Side-chain changes in a minibinder against a nuclear transport factor 2 family protein

The starting design was a helical minibinder of 94 residues, modelled with its third helix lying against a nuclear transport factor 2 family protein from Phenylobacterium. All structures and outcomes described here were computed, and no affinity was measured.

Target sequence: MSRAEIVRAYLKAIEDRGDSLGCFAEDAVQEEFPNALVPTGARRTLADLREAAERGQGVLRSETYEVINLLESGNVVAAEVLWRGVLAVPLRSLQPGDAMKARFAVFFEFEGDKIRRQRNYDCFEPF

Starting binder sequence: GVDLKKLLKEAKKVLKEAKKALKEAGGDDPELESIVAAFKWIIKILEEADVSTTDESKRLSAKSLIYFALDDIQGDNALLKSEKYKKFYKVHNQ

Folding the sequences together gives this model.
Amino acid sequence: MSRAEIVRAYLKAIEDRGDSLGCFAEDAVQEEFPNALVPTGARRTLADLREAAERGQGVLRSETYEVINLLESGNVVAAEVLWRGVLAVPLRSLQPGDAMKARFAVFFEFEGDKIRRQRNYDCFEPF
Amino acid sequence: GVDLKKLLKEAKKVLKEAKKALKEAGGDDPELESIVAAFKWIIKILEEADVSTTDESKRLSAKSLIYFALDDIQGDNALLKSEKYKKFYKVHNQ
């Protein structure tokens, strides 16, 4: 699998509620920079990601990651994504069945065929 | 359902403990800074939702926003495993 293919598979696994964490290095770090949903940003280890997955979330009925641009250079893959999350619960002006929408820019730094660092720049539409 | 007044009261207790711990650490502890920021945001969410509301949609919206706010302070933060946080979480899940 190319690194680009690994990123596409990762995003598909999230959509399918499958195992999305197998592609991470054991010492991987995911950063989400400040945005409208998470104003303080977040920094997550693989252990943090596993704990979050175990908790489960009833907030979204479904989500989609439409990759509109994907670039690979050396050990870095950058993806431009149109994200859509259909809500199962109210969220400010949105009701169950409404979609949250965002444009993401995501940078994946690889070590071999494993993601070592991920950086998310999430631009949410208003909600 | 969840009692937003009680939830706000418990969030303020967590914030007070986090601020005290941060000050005792010399004001330069990234984990404690994250906890302080997250609970300031949680309190703002609760105040904007109007803690006296009987509107279930507003209560559920506040719960959802708090869920996302808590992702900011993942890992081994002792305050997230403390009695004050456990009480906050228990109220949230009533």

Binder residues Ser57, Leu60, Ser61 and Leu65 lay along the target loop from Pro90 to Arg92, and binder Glu48 formed a salt bridge with that arginine. Further along, binder Tyr67 and Phe68 met target Val59, and binder Asp71 paired with target Arg55. From the second helix, binder Trp41 rested on target Pro39. Every change below was made in the binder.

The first mutant changed tyrosine 67 to histidine and aspartate 71 to serine. Tyr67 had hydrogen-bonded to target Gln57 and the Gly56 backbone, while Asp71 had paired with target Arg55. Carrying these changes, the binder was predicted to bind less well than the starting design. It could not be placed reliably, possibly because a salt bridge and the tyrosine's contacts were disturbed together.

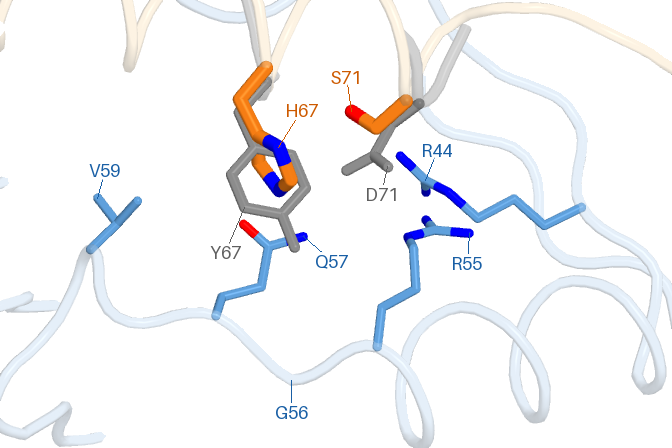
Tyrosine 67 to histidine and aspartate 71 to serine, overlaid on the earlier pose, with old side chains gray, new ones orange, and target residues including Arg55, Gly56 and Gln57 blue. Only one of the repeated predictions is pictured each time, with dashes for its possible hydrogen bonds; a bond that most other predictions lack is treated as absent in the text.

The next mutant changed leucine 65 to tyrosine, replacing a side chain that lay against target Leu91 and Arg92. Once tyrosine was in the sequence, predicted affinity was lower. No dependable binding arrangement emerged, which suggested that a long, rigid ring fitted this site less well than leucine.

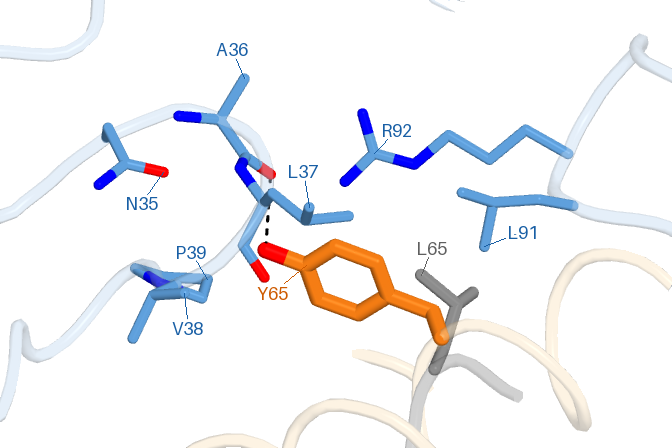
Leucine 65 to tyrosine, near target Leu37, Leu91 and Arg92.

Alanine 37 to tyrosine was combined with serine 64 to methionine. Ala37 had grazed target Thr40, and Ser64 had lightly touched target Val59, Val89, Pro90 and Leu91. Owing to the pair, the modelled complex weakened. Its geometry was uncertain, and either larger side chain may have exceeded the available room.

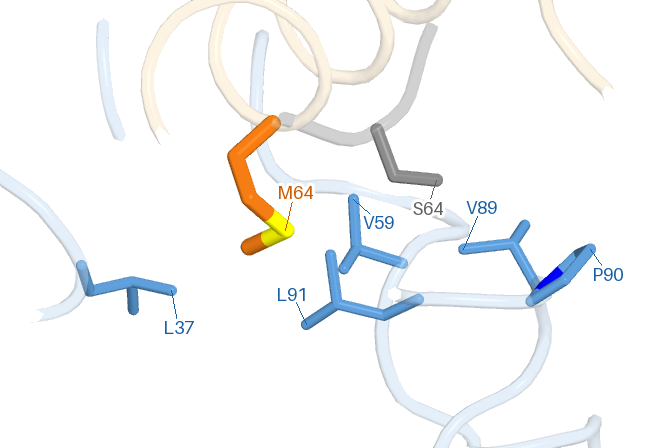
Serine 64 to methionine, facing target Val59, Val89, Pro90 and Leu91.

Another mutant changed serine 64 to threonine and tyrosine 67 to isoleucine. The serine had only skimmed the target's nonpolar patch, whereas the tyrosine had engaged target Gly56, Gln57 and Val59. The model indicated that these changes strengthened the interface, and both were carried forward in the best design so far. Thr64 packed against target Val59, Val89 and Leu91, Ile67 against target Arg55, and Asp71 now also against target Ala52. Threonine's extra methyl group plausibly filled a small hydrophobic gap, although neither change was tested alone.

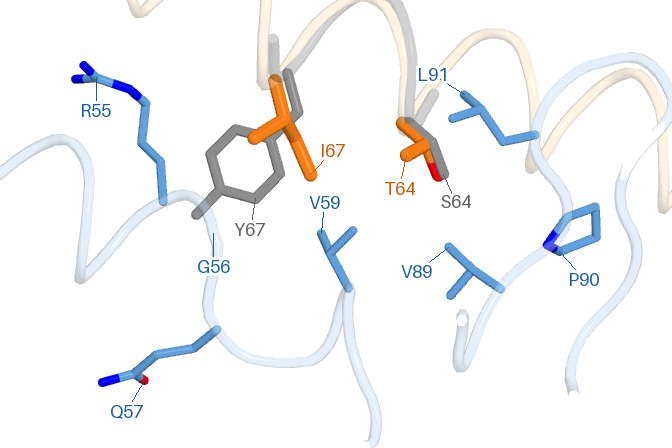
Serine 64 to threonine and tyrosine 67 to isoleucine, with target Arg55, Val59, Val89 and Leu91.

Threonine 64 to phenylalanine and glutamine 74 to threonine altered that nonpolar contact and a binder loop residue resting on target Arg43. Relative to the best design so far, they greatly weakened the predicted association. The binder had no reliable placement, perhaps because a phenyl ring was too large for a space that suited threonine.

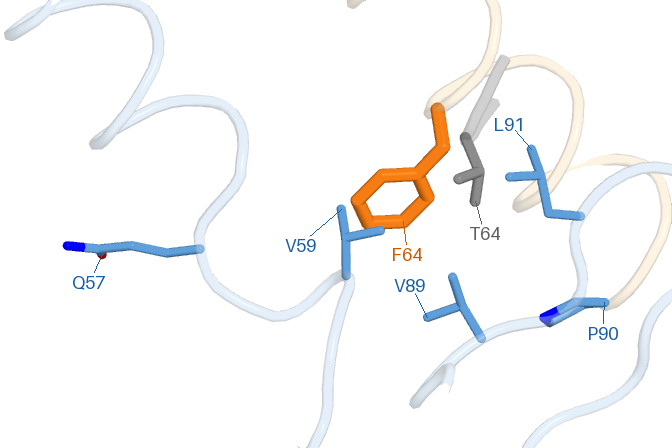
Threonine 64 to phenylalanine, beside target Val59, Val89 and Leu91.

Glutamate 48 to serine came with aspartate 71 to valine. Glu48 had paired with target Arg92, and Asp71 with target Arg55 while also making a backbone hydrogen bond to target Arg44. This mutant's computed interaction lost much strength against the best design so far. New contacts could not be assigned, but removing two acidic partners of target arginines was a likely cause.

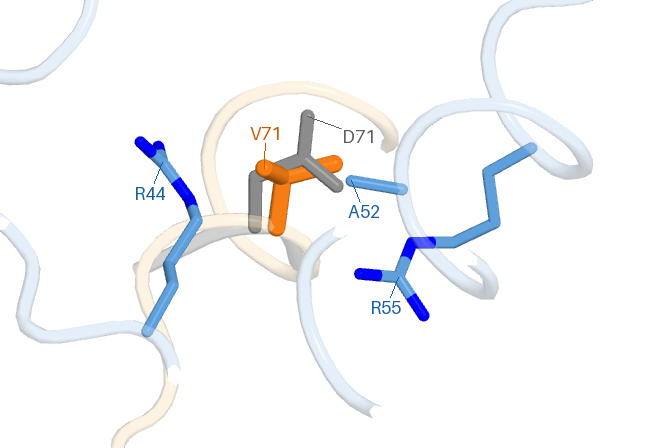
Aspartate 71 to valine, overlaid on the earlier pose, with target Arg44, Ala52 and Arg55.

Serine 57 to tyrosine and aspartate 71 to tyrosine replaced residues that contacted target Pro90 and Arg55, respectively. Carrying both, the binder was severely impaired in predicted binding. The model settled on no clear arrangement, and either the lost charge or the added bulk could have been responsible.

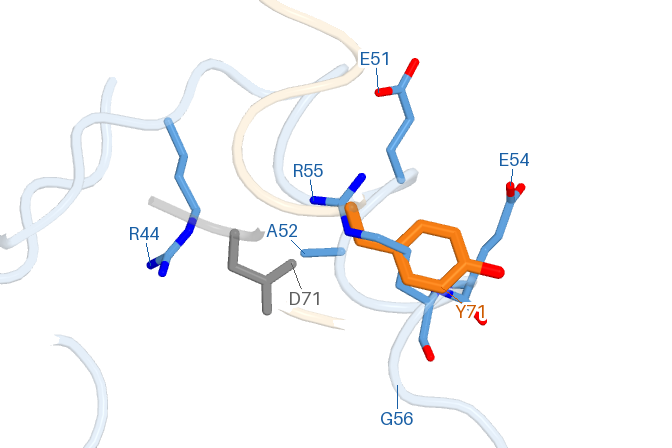
Aspartate 71 to tyrosine, superimposed on the earlier pose, near target Arg44, Ala52 and Arg55.

Serine 61 to tryptophan was paired with leucine 65 to glutamate. Ser61 had touched target Pro90 and Leu91 and hydrogen-bonded to the Arg92 backbone, while Leu65 had covered target Leu91 and Arg92. With these changes in the sequence, expected affinity was lower. Trp61 kept the packing but not the hydrogen bond, and Glu65 formed a salt bridge and a hydrogen bond with target Arg92. Despite some gains elsewhere, binder Glu48 lost its bridge to that arginine and binder Trp41 left target Pro39, so the new contacts apparently came at the expense of existing ones.

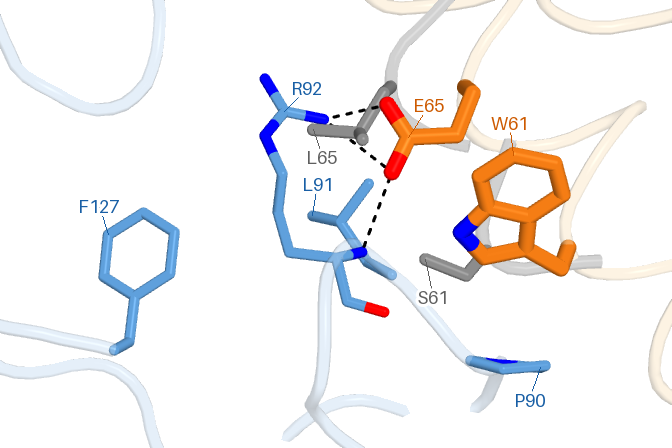
Serine 61 to tryptophan and leucine 65 to glutamate, with target Pro90, Leu91 and Arg92.

Serine 57 to phenylalanine and aspartate 71 to glutamine again altered the contacts with target Pro90 and Arg55. Owing to these changes, the predicted complex weakened sharply, and its structure was unresolved. Glutamine can hydrogen-bond but has no negative charge, so polarity alone may not have sufficed at position 71, though the ring at position 57 could also have interfered.

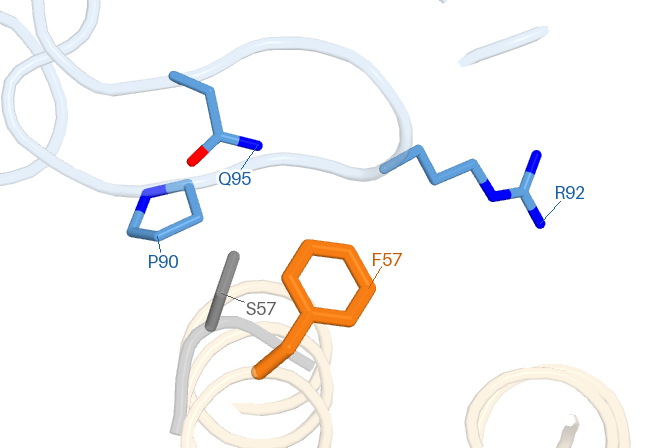
Serine 57 to phenylalanine, overlaid on the earlier pose, beside target Pro90, Arg92 and Gln95.

The next mutant changed serine 61 to glutamate and tyrosine 89 to arginine. Ser61 had bonded to the backbone of target Arg92, and binder Tyr89, on the fourth helix, had scarcely reached target Arg55. According to the model, the pair weakened the interface considerably. No trustworthy placement resulted, possibly because a longer, charged side chain was hard to accommodate so close to the target loop.

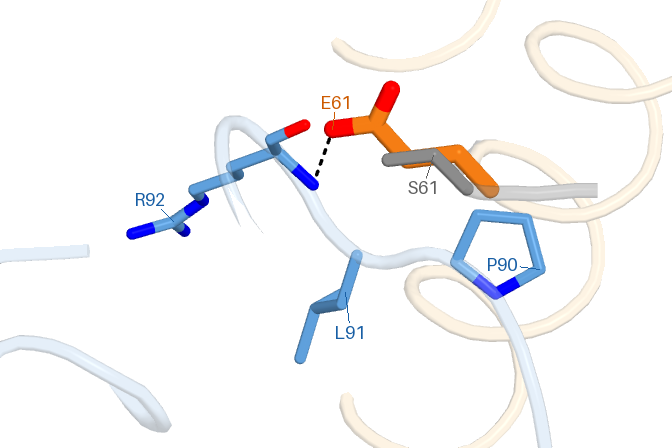
Serine 61 to glutamate, with target Pro90, Leu91 and Arg92.

Aspartate 72 to glycine was combined with tyrosine 89 to lysine. Asp72 had hydrogen-bonded to target Thr40, while Tyr89 lay at the fringe of target Arg55. Relative to the best design so far, the changes greatly strengthened the predicted association, and both were kept. Gly72 only brushed target Thr40, Gly41 and Ala42, and Lys89 remained peripheral. Binder Asp71 left target Ala52 and gained a salt bridge with target Arg44. Removing the side chain at position 72 may have let the helix settle more comfortably against the target, but the lysine's share could not be separated.

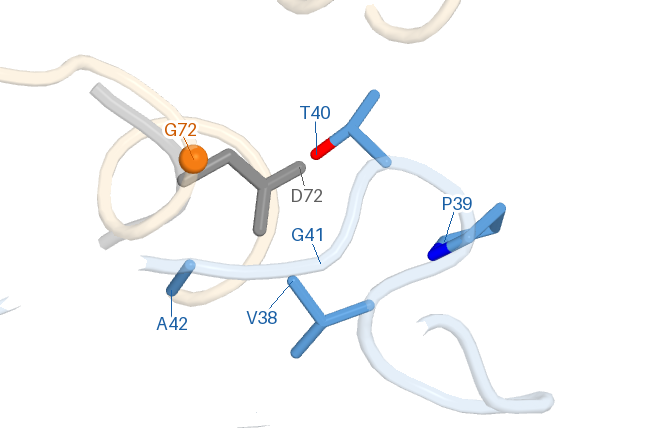
Aspartate 72 to glycine, opposite target Thr40, Gly41 and Ala42.

Isoleucine 67 to tryptophan replaced a side chain that leaned on target Arg55. The mutant's modelled interaction lost strength against the best design so far. Trp67 reached both Arg55 and Val59 of the target, but binder Leu70 lost target Arg55, binder Ser61 lost target Pro90, and binder Asp71 approached the like charge of target Glu32. The large ring probably displaced its neighbours.

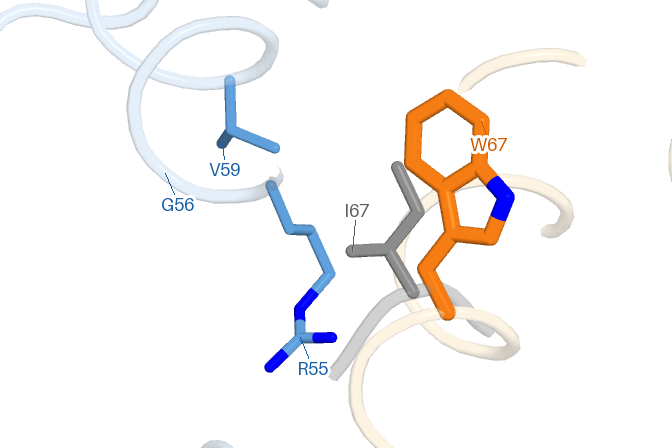
Isoleucine 67 to tryptophan, with target Arg55, Gly56 and Val59.

Leucine 65 to tryptophan changed the residue covering target Leu91 and Arg92. Carrying it, the binder was impaired in predicted binding. Trp65 retained both partners, reached target Phe127 and hydrogen-bonded to the backbone of target Leu37. However, binder Thr64 lost target Val59, and binder Asp71 lost its bridge to target Arg44. As with tyrosine here, an aromatic ring seemed to disturb the wider fit.

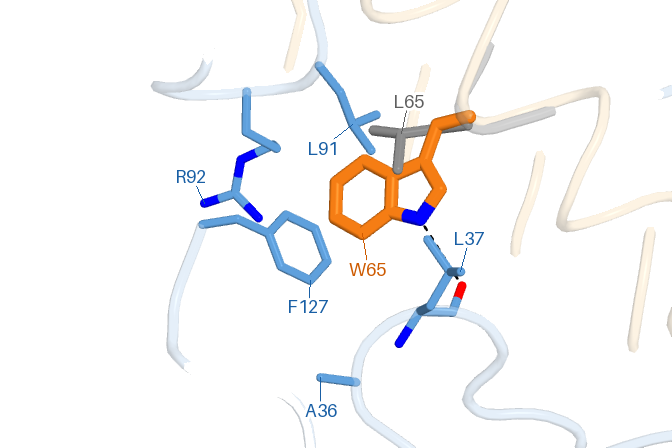
Leucine 65 to tryptophan, among target Leu37, Leu91, Arg92 and Phe127.

Leucine 60 to histidine and glutamine 74 to leucine altered residues resting on target Pro90 and Arg43, respectively. Once both were present, computed affinity was much lower. His60 still met the proline, but Leu74 hardly reached the arginine, and packing was lost between binder Ser61 and target Pro90 and between binder Thr64 and target Val59. Loosening at several points along the interface may have explained the decline.

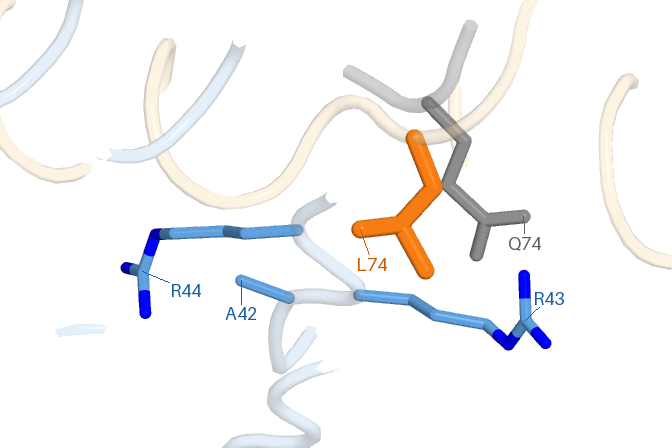
Glutamine 74 to leucine, beside target Ala42, Arg43 and Arg44.

Aspartate 71 to tyrosine was then joined by glycine 72 to tyrosine. Asp71 had bridged target Arg44 and Arg55, and Gly72 had skimmed the target from Thr40 to Ala42. Owing to the two tyrosines, the modelled complex weakened greatly. No reliable arrangement was found, consistent with the loss of both salt bridges and with crowding beside the target loop.

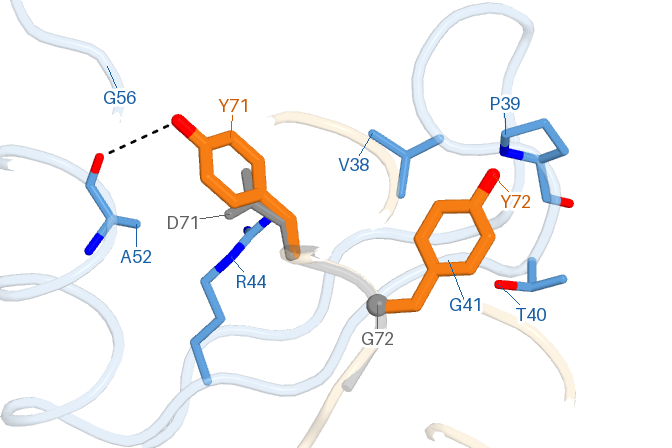
Aspartate 71 to tyrosine and glycine 72 to tyrosine, near target Thr40, Gly41, Arg44 and Ala52.

Leucine 70 to valine and glycine 72 to serine changed a contact with target Arg55 and the light touch around target Thr40. The model indicated that the interface stayed about as strong, and neither change was retained. Val70 still met the arginine, and Ser72 made only faint contacts. Binder Trp41 gained packing with target Leu37, Val38 and Thr40, perhaps offsetting binder Phe68's loss of target Val59 and binder Asp71's loss of the bridge to target Arg44.

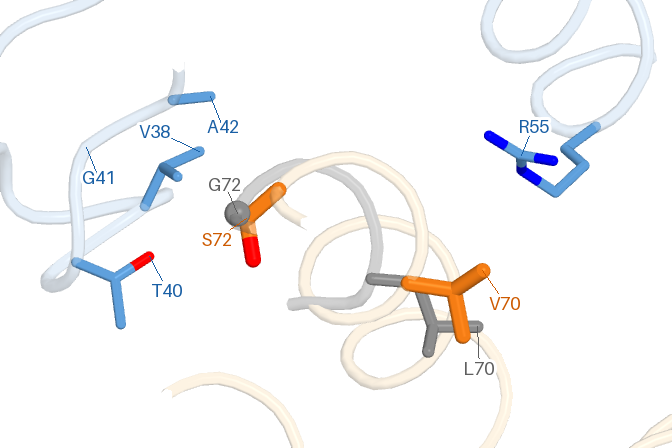
Glycine 72 to serine and leucine 70 to valine, with target Val38, Thr40 and Arg55.

Alanine 38 to threonine changed a second-helix residue in marginal contact with target Thr40. Relative to the best design so far, it strengthened the predicted association and was kept. Thr38 itself remained marginal, so its own contacts did not explain the gain. Binder Ile67 added a backbone hydrogen bond to target Arg55 and binder Asp71 packed against target Arg44, suggesting an indirect adjustment in how the binder sat.

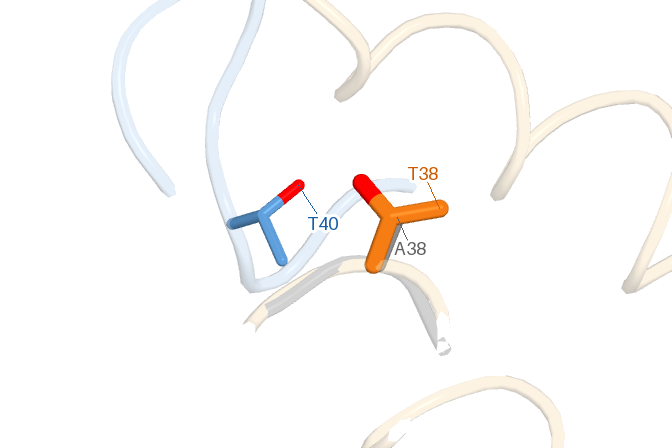
Alanine 38 to threonine, next to target Thr40.

This mutant was the best design overall, with a confidently modelled interface and far better predicted binding than the start. It carried alanine 38 to threonine, serine 64 to threonine, tyrosine 67 to isoleucine, aspartate 72 to glycine and tyrosine 89 to lysine.

Final binder sequence: GVDLKKLLKEAKKVLKEAKKALKEAGGDDPELESIVATFKWIIKILEEADVSTTDESKRLSAKTLIIFALDGIQGDNALLKSEKYKKFKKVHNQ

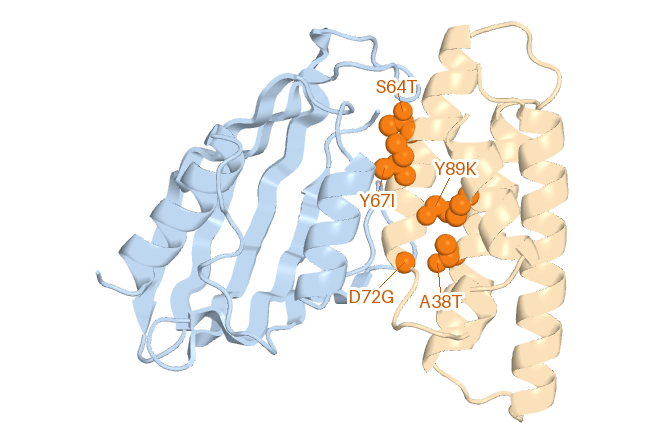
The whole final complex, with the target pale blue, the binder pale orange and side chains that differ from the start shown as orange spheres.

For this target, the predictions favored a binder helix with compact side chains. Binder Ser57, Leu60, Ser61 and Leu65 followed the target loop from Pro90 to Arg92, and a small branched residue, Thr64, fitted against target Val59, Val89 and Leu91. Aliphatic residues at binder positions 67 and 70 lay against target Arg55, while the existing rings of binder Trp41 and Phe68 covered target Pro39, Leu37 and Val59. The favored designs kept acids at binder positions 48 and 71, facing target Arg92 and the Arg44 and Arg55 pair, and glutamine at 74, beside target Arg43. They had glycine or serine at position 72, with lysine at 89, and threonine at 38 helped on its own.

The predictions disfavored large rings at binder position 65 and tryptophan at 67, even where these added contacts. They also disfavored bulky or long residues at 57, 61, 64 and 72 and every tested replacement of Asp71, although that evidence came only from paired changes.